The target is Death on curing protein from Haloarculaceae, possibly a single domain of it.

Target sequence: MTNDPDLPTPDEIITIHDEIEDVYDLKYTGAAVAAPRLELRNILEEVEEYDGTFLRAAALLRNVLTAHLFEDANKRTSWTVTAFYLESRGAEPAVTDKDEVEKVLKRVRRYDVEELADWLAEGEIDRERLQ

Starting nanobody, numbered sequentially along the chain: QVKLQQSGGGLVQPGGSLRLSCAASESDFISLIMGWYRQAPGNQRELVATINIFGRARYADSVKGRFTISRDNAKNTVYLQMNNLEPGDTAVYYCNLTMIVKNFITRKYWGQGTQVTVSS

Structure prediction before any mutation:
């Protein structure tokens, strides 16, 4: 029974999403799936299989985003949860360009976890795949 | 734009207590981490404590067991309870807020600073 205490729990991820709904006055709210807490628990178990802060951050980003757990704001929720995890680990994303962040998140399935980890840690990514 | 307003500093005798407050103005943001740093004359600014949105706190070794950080999310306010103060705690204390603003960017904001002086 070992887990990363800096990773958010399923309820914490849902809380972050609820905050995003309120801050951005989203038109569509709530979960897009029947059991979001169960799916988040499974996601977090998979994330813990990676070793290292940026690999876990990238897995968290990719898995929360691709699970499409919510009716809206899946990109913002996945990014915010990832930034929260990085800050809890004393780190931050190397990426400073908001347009690039959005482009990568829209195309997240084109990159594996290791490529996304390099992007978060050092800002390095194959930008030709953003076309 | 977020403004941070600090209060609660002052002069206290060794062994005494102070409580610092830092309130953020309302704005469209999600506050991830709030914290306290301090800077004594002639020294670099150092981390004192941080607390995330869920109440999980971290402390510098020099203040563990004496200082307690807390936050009130409804008021966008972070507090630092400082007990058993020592002359080495004398510094200007700064609150810090790290947030996600719209457009996926993290930003850090700093309070104006408040003097804490521990002197017999």

The structures here are models, so every binding effect is a prediction rather than a measurement.

With the starting nanobody as baseline, does changing CDR2 phenylalanine 54 to glutamate and arginine 56 to valine retain, exceed or fall short of its binding?

Result: Predicted binding falls far short. Phe54 lies against target Glu12, Thr15 and Ile16, while Arg56 salt-bridges Glu12 and hydrogen-bonds to the Pro5 and Leu7 backbone. The variant cannot be placed reliably. Acid beside Glu12 may be unfavorable, but neither replacement is isolated.

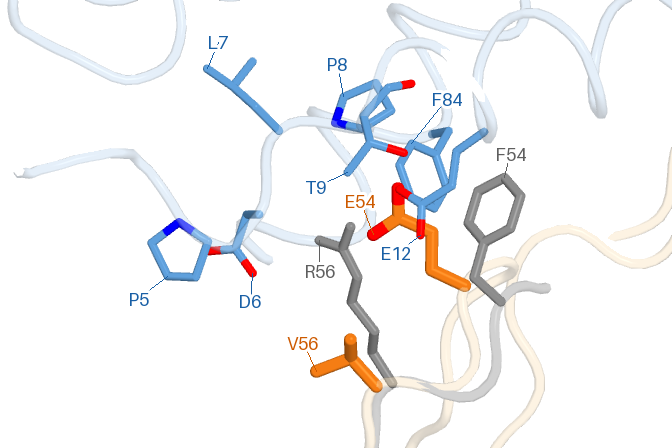
Phenylalanine 54 to glutamate and arginine 56 to valine, overlaid on the earlier pose, with old side chains gray, new ones orange and target residues, including Pro5, Leu7 and Glu12, blue. In every panel, a dashed line is a polar contact in that particular model; the text counts only contacts that most of the models share.

Does changing CDR3 phenylalanine 104 to valine improve binding?

Result: No, predicted binding is neither better nor worse. Phe104 nestles among target Arg76, Trp79, Val101, Glu102 and Leu105. Valine keeps only Trp79 and Val101 and adds Lys98, but preserves the backbone hydrogen bond to Trp79, which may explain the tolerance.

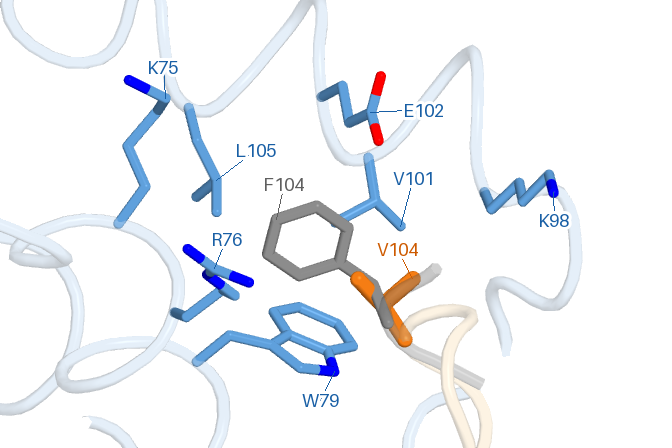
Phenylalanine 104 to valine, with target Trp79, Lys98 and Val101.

A colleague thinks changing CDR1 isoleucine 30 to leucine weakens binding. Is that true?

Result: No, modeled binding is comparable. The side chain trades target Ile20 and Val23 for neighboring Glu19, suggesting that this helix does not demand one exact shape.

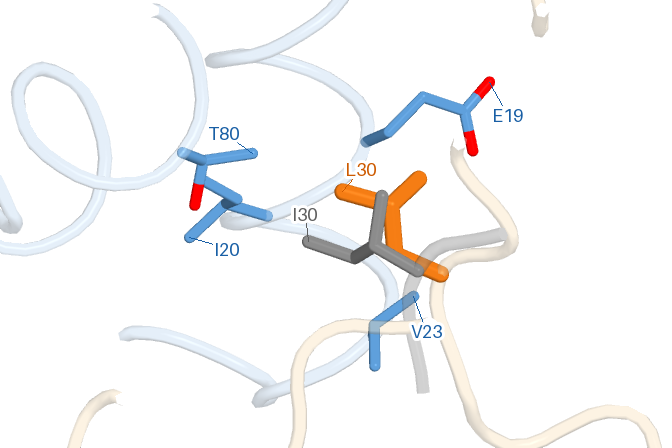
Isoleucine 30 to leucine, with target Glu19, Ile20 and Val23.

After changing phenylalanine 54 to lysine, does the nanobody bind more or less avidly?

Result: Far less avidly, the prediction suggests. The ring's contacts with target Glu12, Thr15 and Ile16 give way to an uncertain pose. With both charges now tried, the patch seems to prefer a nonpolar partner despite Glu12.

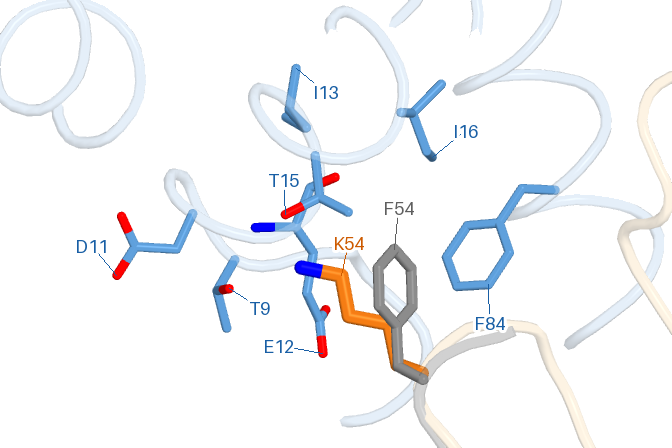
Phenylalanine 54 to lysine, overlaid on the earlier pose near target Glu12, Thr15 and Ile16.

Does changing the nanobody's CDR3 valine 101 to isoleucine retain, exceed or fall short of baseline binding?

Result: It is predicted to retain it. Both side chains only graze target Tyr24, so the extra carbon probably buries little.

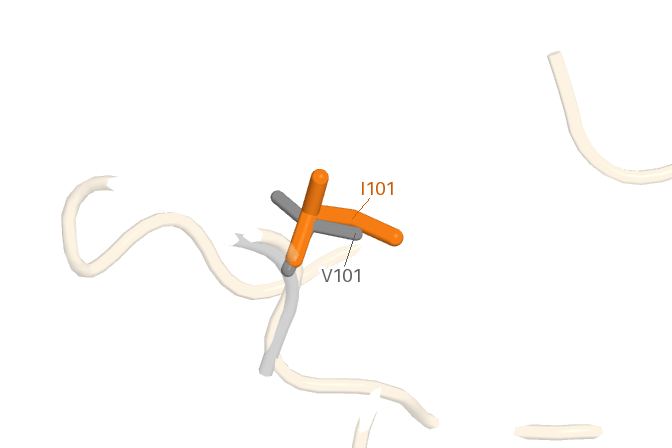
Valine 101 to isoleucine, with no target residue near enough to draw.

Is changing CDR1 leucine 32 to tryptophan an improvement?

Result: No, computed binding is about the same. Leucine rests on target Phe84, whereas tryptophan reaches Ile16, Glu19 and Thr80. Nanobody Ile30 also loses target Ile20, so gains and losses may cancel.

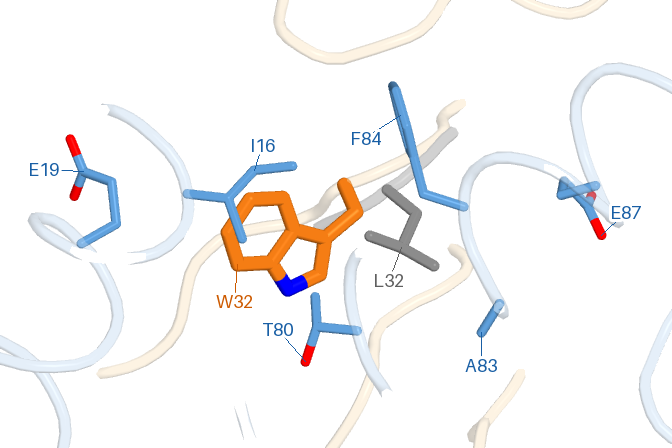
Leucine 32 to tryptophan, with target Ile16, Glu19, Thr80 and Phe84.

Your colleague expects poorer binding from arginine 56 to lysine combined with CDR3 isoleucine 105 to methionine. Do you agree?

Result: Yes, predicted binding is weaker. In the baseline, Arg56 engages target Pro5, Leu7 and Glu12, and Ile105 leans on Lys98. The variant has no dependable pose, and this pair alone cannot show which replacement matters.

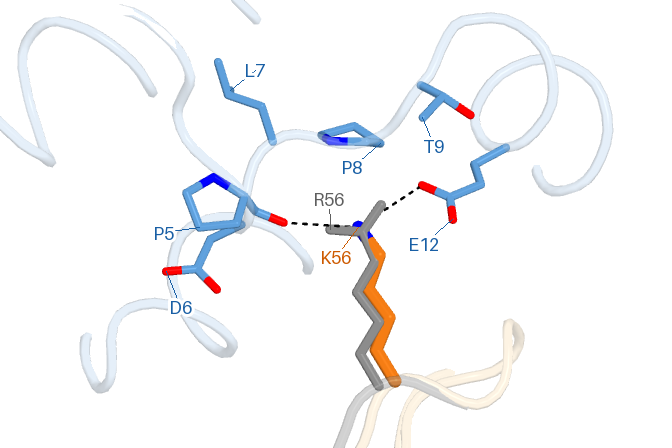
Arginine 56 to lysine, with target Pro5, Leu7 and Glu12.

With isoleucine 105 changed to glutamine, is binding more or less avid?

Result: Apparently neither, according to the model. Glutamine lies against target Lys98 as isoleucine does, so this contact seems to tolerate a polar side chain.

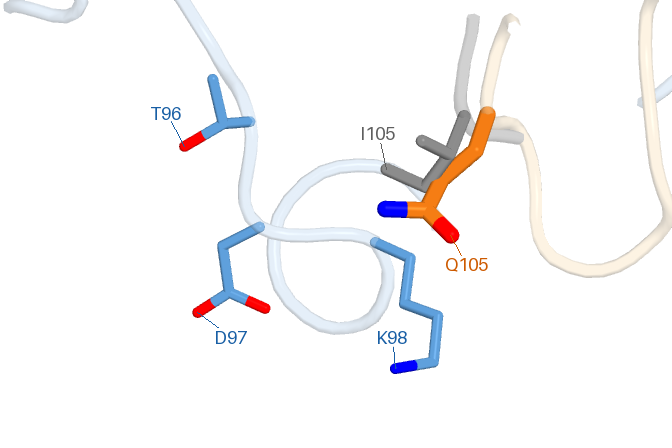
Isoleucine 105 to glutamine, with target Thr96, Asp97 and Lys98.

Does arginine 56 to lysine alone retain, exceed or fall short of baseline binding?

Result: It is predicted to exceed it and becomes the baseline. Lysine gives up arginine's bonds to target Pro5, Leu7 and Glu12 without forming stable ones. In CDR3, Asn103 shifts from target Lys98 to Arg76, Ile105 gains Thr96, and Lys102 leaves Tyr24. These contacts do not readily explain the gain. The earlier setback probably involves Met105, alone or in combination.

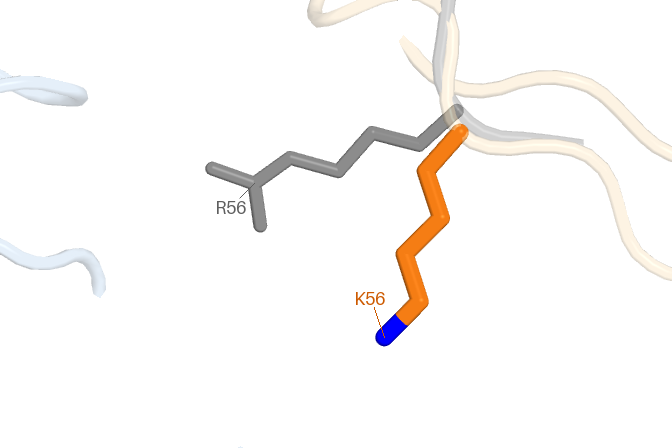
Arginine 56 to lysine, with the old binder overlaid on the new pose and no target residue near enough to draw.

Does pairing leucine 32 to methionine with phenylalanine 104 to threonine improve binding?

Result: No, the prediction is a large regression. Baseline Leu32 covers target Ala83 and Phe84, and Phe104 fills the site around Trp79, but the variant's placement is uncertain. Since similarly sized valine is tolerated at 104, threonine's polarity may hurt, though Met32 could also be responsible.

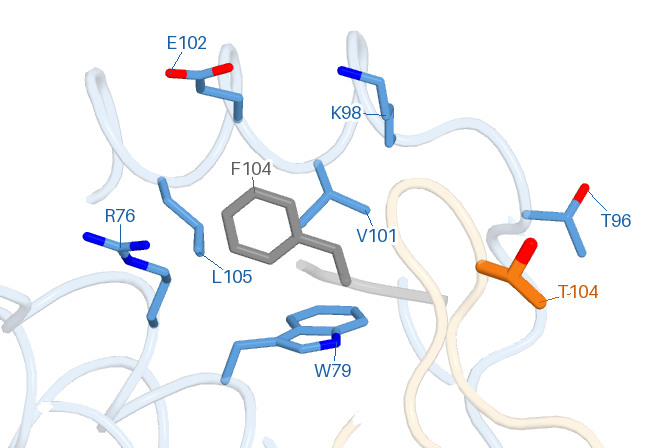
Phenylalanine 104 to threonine, overlaid on the earlier pose near target Trp79, Val101 and Leu105.

Is your colleague right that phenylalanine 54 to valine makes binding poorer?

Result: No, predicted binding is far stronger, and this becomes the baseline. Valine keeps the ring's contacts with target Glu12, Thr15, Ile16 and Phe84. Nanobody Lys56 now salt-bridges Glu12, and Ile53 gains Glu19. A compact side chain that stays nonpolar may let CDR2 settle better.

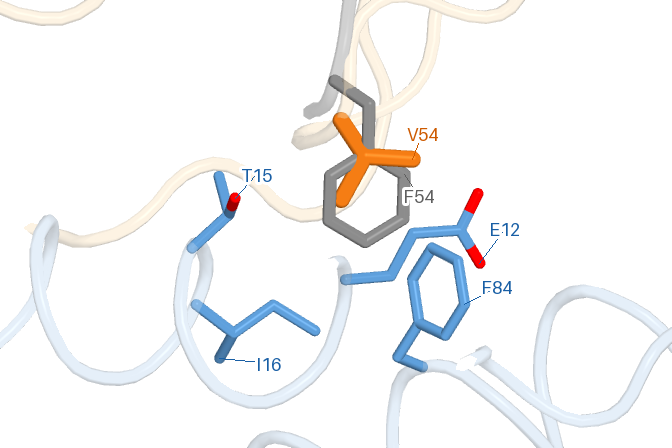
Phenylalanine 54 to valine, with target Glu12, Thr15, Ile16 and Phe84.

After changing CDR2 isoleucine 53 to leucine and CDR3 asparagine 103 to glutamate, is binding more or less avid?

Result: More avid in the model, so both enter the baseline. Leu53 keeps target Ile16 and Phe84 but drops Glu19, and Val54 loses Thr15. Where asparagine simply touches target Arg76, glutamate adds salt bridges to Arg76 and Lys98. Charge pairing plausibly helps, though the replacements are not tested separately.

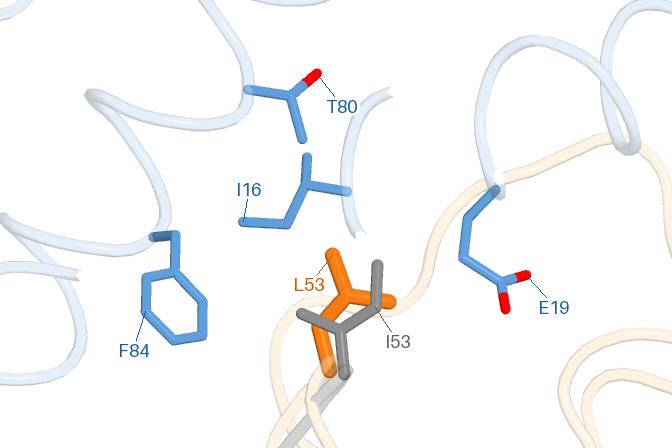
Isoleucine 53 to leucine, with target Ile16, Glu19 and Phe84.

Does isoleucine 30 to tyrosine with phenylalanine 104 to tyrosine retain, exceed or fall short of baseline binding?

Result: It is expected to retain it, and neither is kept. Tyr30 holds target Ile20 and Val23, drops Glu19, reaches Tyr24 and hydrogen-bonds to Thr80, which nanobody Ile100 stops touching. Tyr104 stays on target Trp79, exchanging Glu102 for Arg76. The changes may offset one another.

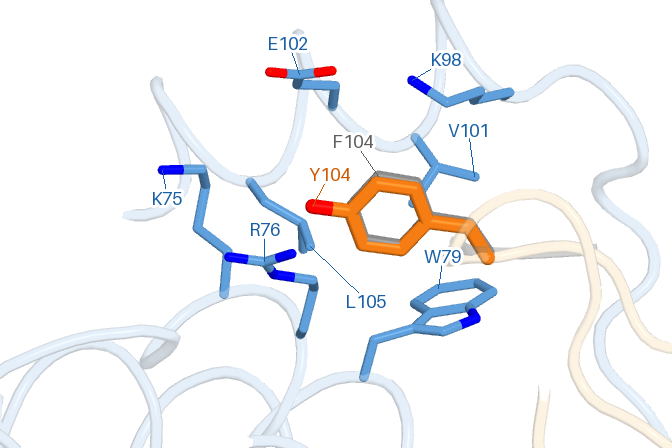
Phenylalanine 104 to tyrosine, with target Arg76, Trp79, Val101 and Leu105.

Does CDR2 alanine 57 to leucine with CDR3 lysine 102 to glutamate improve binding?

Result: Yes, an improvement is predicted, and both join the baseline. Position 57 has no lasting target contact before or after, and 102 only brushes target Lys98 either way. Reversing the charge near that lysine might help, but direct contacts do not explain the gain or apportion credit.

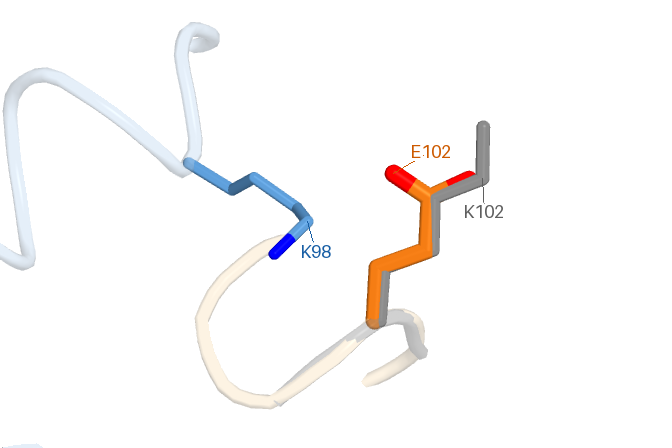
Lysine 102 to glutamate, with target Lys98.

Your colleague suspects that phenylalanine 104 to tyrosine with CDR3 threonine 106 to phenylalanine weakens binding. What is your opinion?

Result: The prediction supports your colleague, and the baseline stands. Tyr104 keeps phenylalanine's contacts and adds a hydrogen bond to target Glu102. Thr106 skims target Ala83, Glu92 and Pro93, whereas Phe106 presses against them and Glu87. Tyr104 appears in an earlier neutral pair, so bulk at 106 is a possible, unproven cause. More contact need not improve predicted binding.

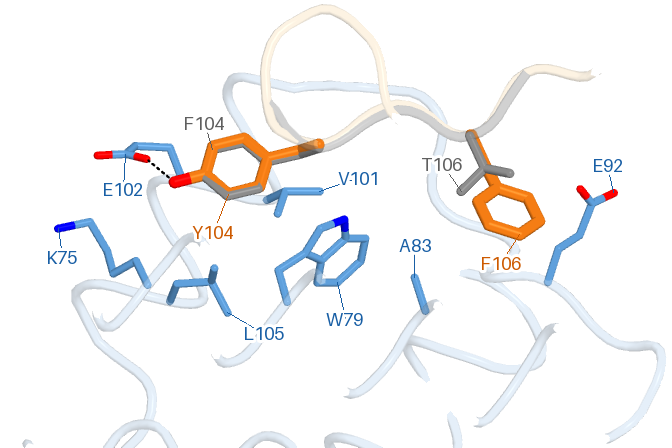
Phenylalanine 104 to tyrosine and threonine 106 to phenylalanine, with target Trp79, Ala83, Glu92 and Glu102.

The best design carries Leu53, Val54, Lys56, Leu57, Glu102 and Glu103. It has a confidently modeled interface and is predicted to bind far better than the starting nanobody.

Final sequence: QVKLQQSGGGLVQPGGSLRLSCAASESDFISLIMGWYRQAPGNQRELVATINLVGKLRYADSVKGRFTISRDNAKNTVYLQMNNLEPGDTAVYYCNLTMIVEEFITRKYWGQGTQVTVSS

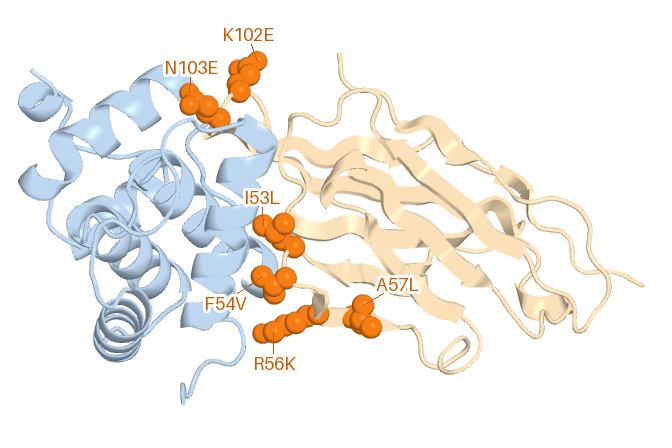
The final complex, with the target pale blue, the nanobody pale orange and side chains that differ from the start as orange spheres.

Against this target, the predictions favor nonpolar cover for Ile16, Ala83 and Phe84, supplied by nanobody Leu32, Leu53 and especially a compact Val54. Nanobody Ile30 covers target Ile20 and Val23, with some freedom of shape. Position 104 suits a hydrophobic side chain, large or small, against target Trp79 and Val101, with its backbone bonded to Trp79. Around these patches, the favored design places Lys56 by target Glu12 and acidic CDR3 residues near target Arg76 and Lys98. The clearest thing to avoid is charge at nanobody position 54. Thr104 with Met32, Met105 with Lys56, and Phe106 with Tyr104 are also disfavored, though only as tested in pairs.